# Side-chain recognition between a minibinder and Hamiltosporidium glutathione peroxidase

Target, glutathione peroxidase from Hamiltosporidium: MDINSIYAFSAKDKKGRTIKFKDFHGKVLVIVNVASMCGLAAKTYQNLADILERYYEDGLRILLFPCIQFLNKDTANLVKIGEQVNEYSERFILFNKIDISGKNTHDLYKYLIEKSPVWFKGVALSNFTKFLVDKDGKILHRYAANEYIKVDDIRLMEALSQTQKYNSV

Starting minibinder, 86 residues: MTKEERKERYDALLKEFKAQGEAKREEFRQALAAGRDEEEVDEEMAEFNERFAETHTAIVDASGLDFEDRDLLYVEIEGILSAVGR

Co-folded model of the target and the binder:
């Protein structure tokens, strides 16, 4: 098991199927915890959709993880989140609800938090915090919820330009 | 609290938070430019950010603002600390 990459982990998609992250080998990933009815949602989904549609054929994939921990007292509405994100792009990969903080934190997010740059130590995730993952499953960067990924973002461009000759997955 | 009072409180908190973050960011930038060891400065950034996050989320928790305004301030704290780091 390669504990130095996201490929050691899996998560349930919105239909309850287990998705193994090793199947994303050779793809650049943006992993985002999301919520419905958040004030950042429209601008964030538009930004993510713009880069996804532009770089999909270059191997960009965007994984969305609904999280109820930052929502109001109502539970997260996965159907509503799915309808909302599909308005921006049908190419988003939507997962089932997870916890990203506290004792029930999903193992993927324990790893993402651990691999955050050291200056994010103790800095809580917000709705729409983003993690950039390179073609070998290594965490390259963490973007705050109110940071947007420019189409020419240097870290995104470096990840997409990685030369991969190995079998994907 | 009236709508205007809530906006004034939100804006005041955000202004103070940003000023504190920018002052520290400039301090760290100057330390690196002066040739201080990067690993030592990174650890100081981590310690500052961790304490800043703890202190300022507590201020937001006690602010009397509604859920939506508090959530936006938590997001602003994350963004400020991202800018302090490298």

The site on the target runs from the hydrophobic helical residues V118, W119 and F120 into a loop spanning K121 to S126. Nearby lie the strand residues T129 and R142 and a second loop, A144 to E147. The binder meets this surface with helices 2 and 3 and its C-terminal tail.

All structures and outcomes here are computed predictions, with no laboratory measurement behind them. Each mutant is made from, and compared with, the best design so far, called the working design.

## The aromatic patch and its polar neighbours

The replacement D42Y is predicted to destabilize the complex severely. On binder helix 2, D42 lies against target W119, whereas the tyrosine mutant has no reliable placement on the target. An aromatic ring can pair well with tryptophan, but this one may be too large for the space.

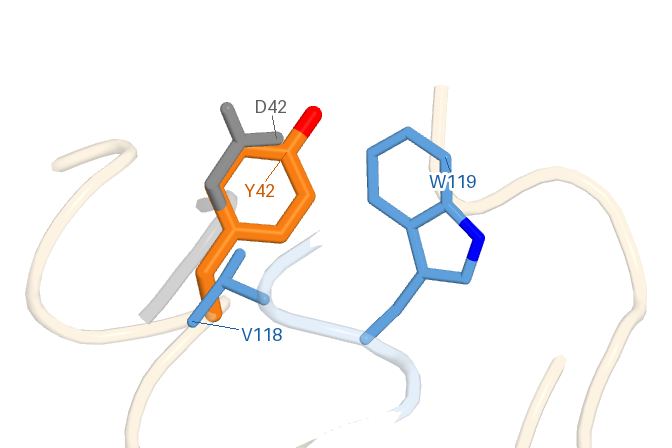
Binder D42Y beside target V118 and W119, with the old side chain gray, the new one orange and target residues blue. Each close-up shows one of several predicted models, with close polar atoms joined by dashes; some don't hold up in repeat predictions, and the text doesn't count them.

Were the binder to take on E50R/S82T, the expected result would be a large loss of binding. Binder E50 rests against target K121, while S82, on helix 3, touches target F120 and hydrogen-bonds to E147. No dependable complex emerges for the mutant, and this pair alone cannot show which replacement is responsible.

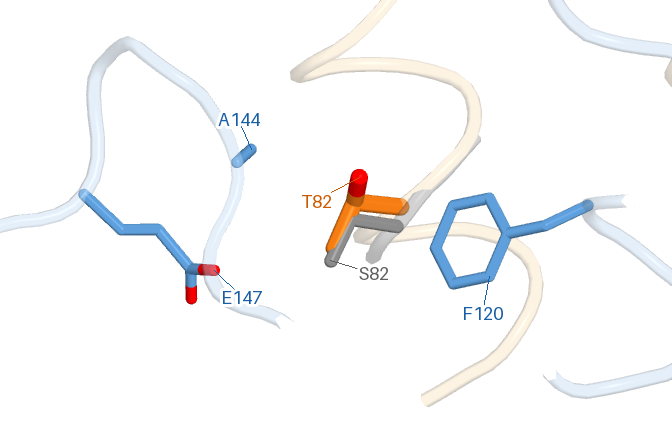
Binder S82T with target F120, A144 and E147.

The E78D/R86H mutant is predicted to bind far less tightly than the working design. From helix 3, E78 forms a salt bridge with target R142, hydrogen-bonds to S126, T129 and the backbone of A145, and touches V123 and A144. The binder's terminal R86 leans on target W119. The mutant's position is uncertain. Aspartate may be too short to reach all of glutamate's partners, although histidine in the tail could also contribute to the loss.

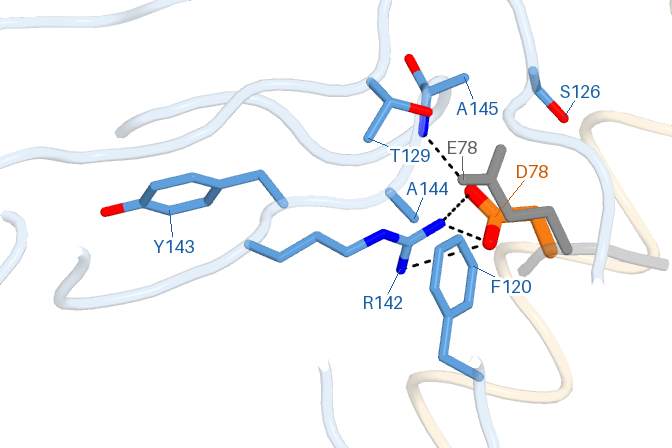
Binder E78D among target residues including S126, T129, R142 and A145.

## Contacts around target K121, L71 and N146

Prediction places E50R/F67T above the working design. Binder R50 only grazes target K121, and T67, on helix 3, gives up the contacts that phenylalanine makes with target L71 and N72. These reduced contacts do not explain the gain, and neither replacement can be credited alone. Both are carried forward, and the tolerance of R50 here casts suspicion on S82T in the earlier pair.

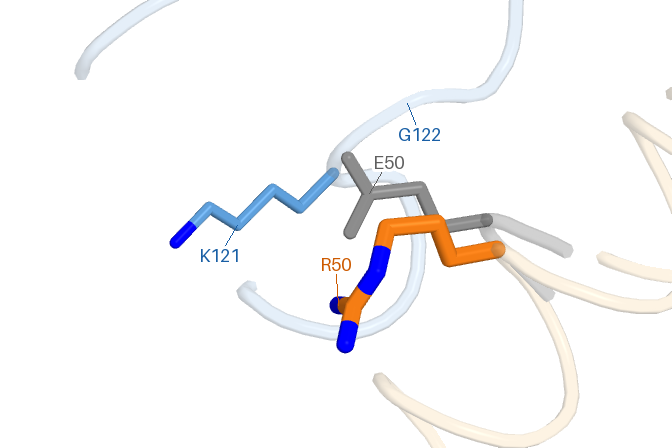
Binder E50R near target K121 and G122.

The computed effect of E76A is a much less stable complex. E76, on binder helix 3, makes only glancing contact with target N146, yet the alanine mutant finds no convincing binding position. The carboxylate may matter electrostatically, but so light a contact does not account for the loss.

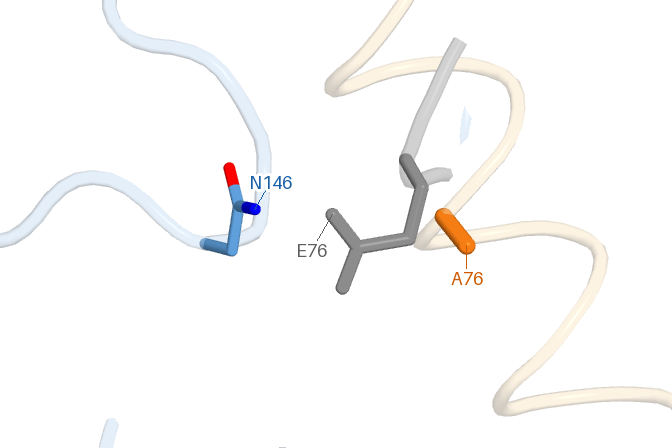
Binder E76A beside target N146.

With R50K, the binder would be expected to improve its binding. Lysine keeps the positive charge on a smaller end group and, like arginine, just brushes target K121, so the contacts offer no clear reason for the preference. K50 joins T67 in the working design.

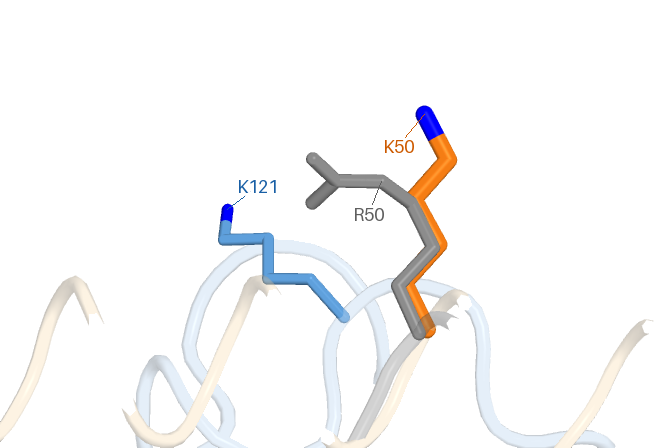
Binder R50K beside target K121.

## Along the two target loops

The S82A mutant should, by prediction, hold the target far more weakly. Alanine still touches target F120 but lacks the hydroxyl that bonds to E147. Binder E78 also loses its bond to the target A145 backbone, and the backbone of binder R86 loses one to target R155. Helix 2 contacts shift on target V118 and W119, and binder E76 gains a bond to target N146, apparently without compensating. The serine hydroxyl probably helps seat the wider interface.

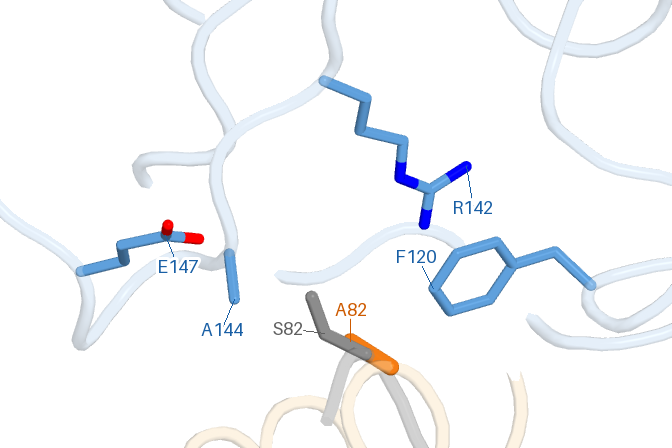
Binder S82A with target F120, R142, A144 and E147.

Modelled against the target, N49Y/G85F falls far below the working design. N49, on binder helix 2, hydrogen-bonds to the backbone of target W119, and G85 in the tail lightly touches the same residue. The mutant cannot be placed with confidence. Loss of the bond or crowding by either new ring is plausible, but the effects cannot be separated.

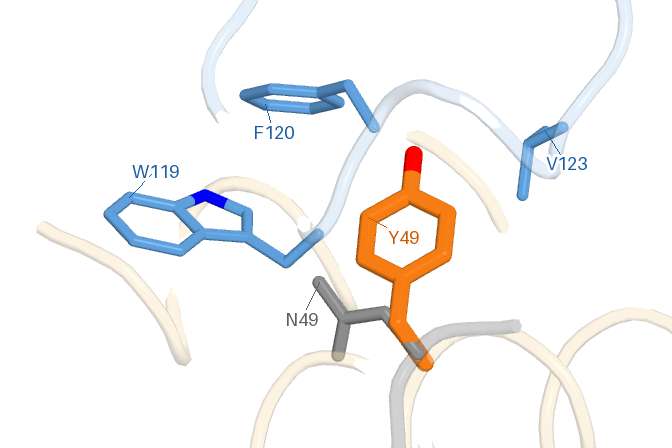
Binder N49Y with target W119, F120 and V123.

E76N is predicted to destabilize the complex greatly. Asparagine skims target N146 just as glutamate does, leaving the loss unexplained by contacts. Since both alanine and asparagine fare badly at binder position 76, glutamate's charge or length may be what counts.

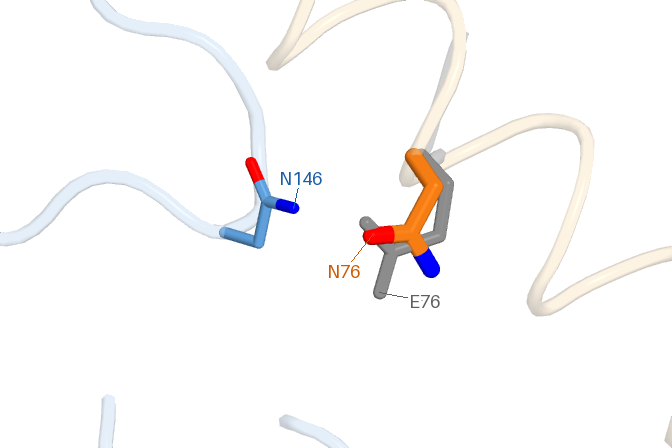
Binder E76N beside target N146.

Were A53N introduced, the predicted result would be better binding. Alanine at this helix 2 position scarcely reaches target G122, whereas asparagine hydrogen-bonds to its backbone and lies against target V123. Loops often leave backbone groups available for bonding, and the short amide appears well sized to meet one here. N53 is kept, alongside K50 and T67.

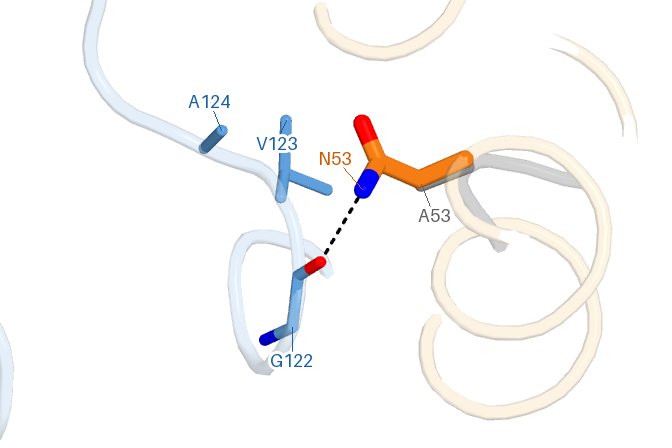
Binder A53N with target G122, V123 and A124.

The G79L mutant is expected to bind much less tightly than this new working design. G79, on binder helix 3, sits at the edge of contact with target A144 and N146, and with leucine no well-defined complex is obtained. Glycine usually costs helix stability, but here its lack of a side chain probably lets the target loop approach.

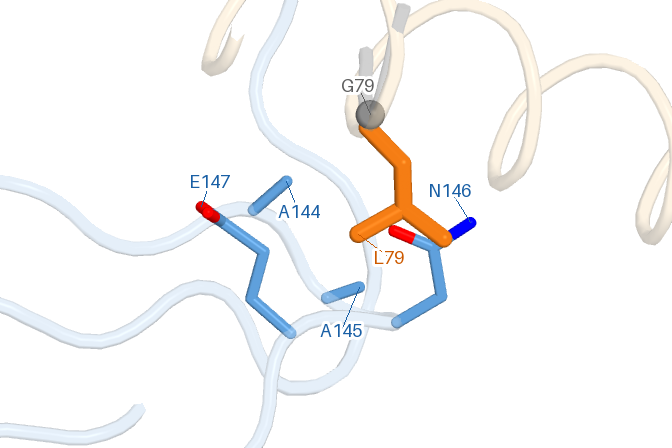
Binder G79L laid onto the earlier design's pose, with target A144, A145, N146 and E147.

## Helix 2 against target W119

Computation ranks N49M far below the working design. Methionine makes nonpolar contact with target W119 and V123 but gives up asparagine's hydrogen bond to the W119 backbone. That bond seems worth more than the added packing, a reading also consistent with N49Y/G85F.

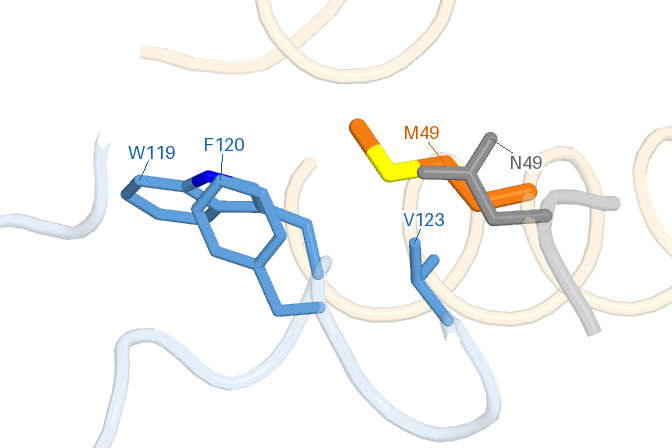
Binder N49M with target W119, F120 and V123.

The modelled outcome of D42L is a sharply destabilized complex. Leucine contacts target V118 in place of W119, and binder M45 and R86 lose their hold on W119 too. New contacts appear elsewhere: binder R86 forms a salt bridge with target E147, and binder T67 and R70 meet target N72 and L71, respectively. Taken with D42Y, this suggests that larger, less polar residues at position 42 disturb the arrangement around the tryptophan.

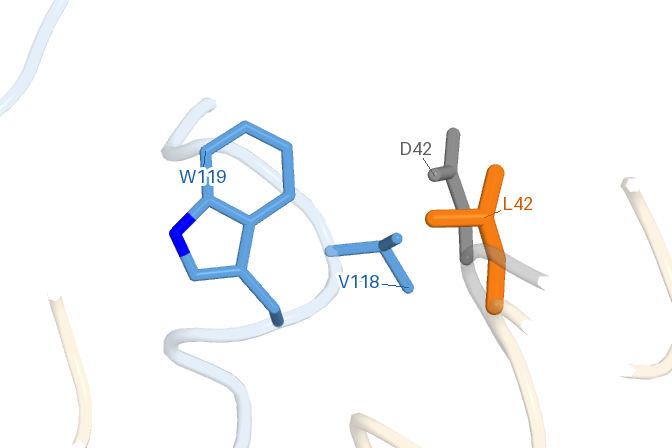
Binder D42L with target V118 and W119.

## Helix 3 near target S126 and F120

If the binder took on Y74L, predicted binding would be about the same. Either side chain makes only marginal contact with target S126, which suggests that the ring and hydroxyl contribute little. The working design retains Y74.

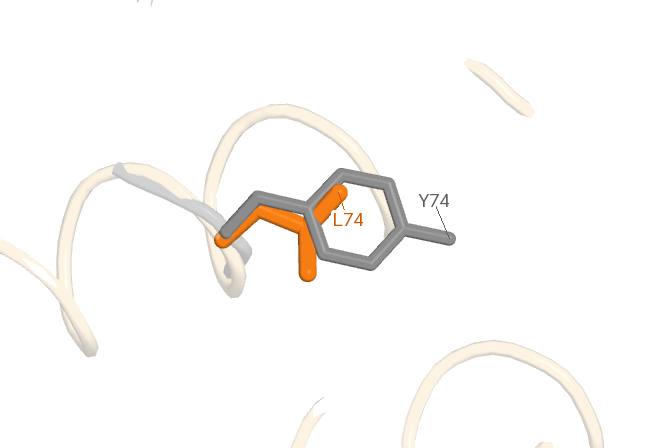
Binder Y74L, with no target residue close enough to be drawn.

The single mutant S82T is predicted to bind far more weakly than the working design. Threonine keeps contact with target F120 and adds A144, while binder N49 gains contact with target V123, but the hydrogen bond to target E147 disappears. The extra methyl group may keep the hydroxyl from pointing toward its partner. Alanine and threonine thus lose the same bond, and S82T could well explain the poor showing of E50R/S82T.

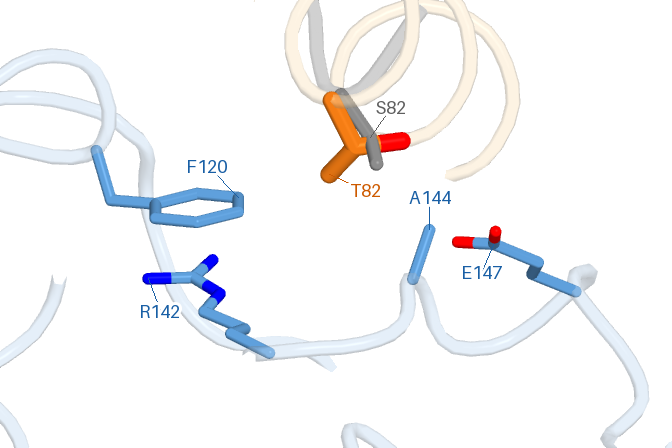
Binder S82T with target F120, R142, A144 and E147.

## The interface as a whole

The best design of the series carries E50K/A53N/F67T. Its predicted binding is far better than that of the start, and its interface is modelled with confidence.

Final sequence: MTKEERKERYDALLKEFKAQGEAKREEFRQALAAGRDEEEVDEEMAEFNKRFNETHTAIVDASGLDTEDRDLLYVEIEGILSAVGR

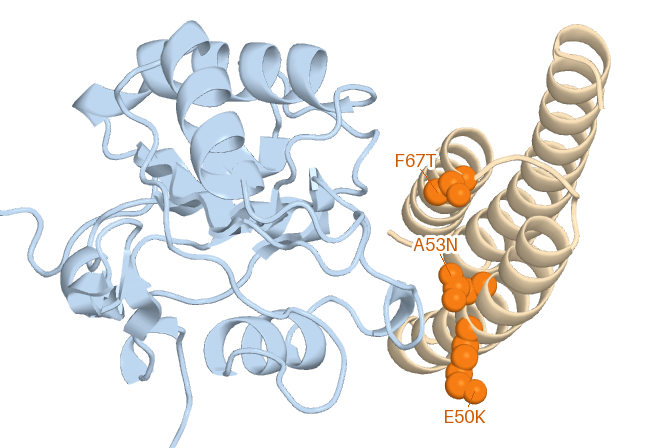
The final complex, with the target pale blue, the binder pale orange and the side chains that differ from the start as orange spheres.

The predictions favor a binder that combines packing around target W119 with closely fitted hydrogen bonds. On helix 2, this means a small polar D42 and a nonpolar M45 against target W119, A46 against target V118, and the short amides N49 and N53 bonded to the target backbone. The tail's R86 adds a long side chain beside the same tryptophan.

On helix 3, the favored design sets hydrophobic V75 against target L40, A145 and N146, and L81 against target V123. Binder E78 reaches target S126, T129 and R142, although its replacement is tested only in a pair. Glutamate is preferred at 76, glycine at 79 and serine at 82. At the margins, lysine outranks arginine at 50, threonine at 67 is compatible with improvement, and 74 accepts leucine.

The changes to avoid are added bulk at binder positions 42 and 79, removal of the glutamate at 76, and any trade of the hydrogen bonds at 49 or 82 for nonpolar contact.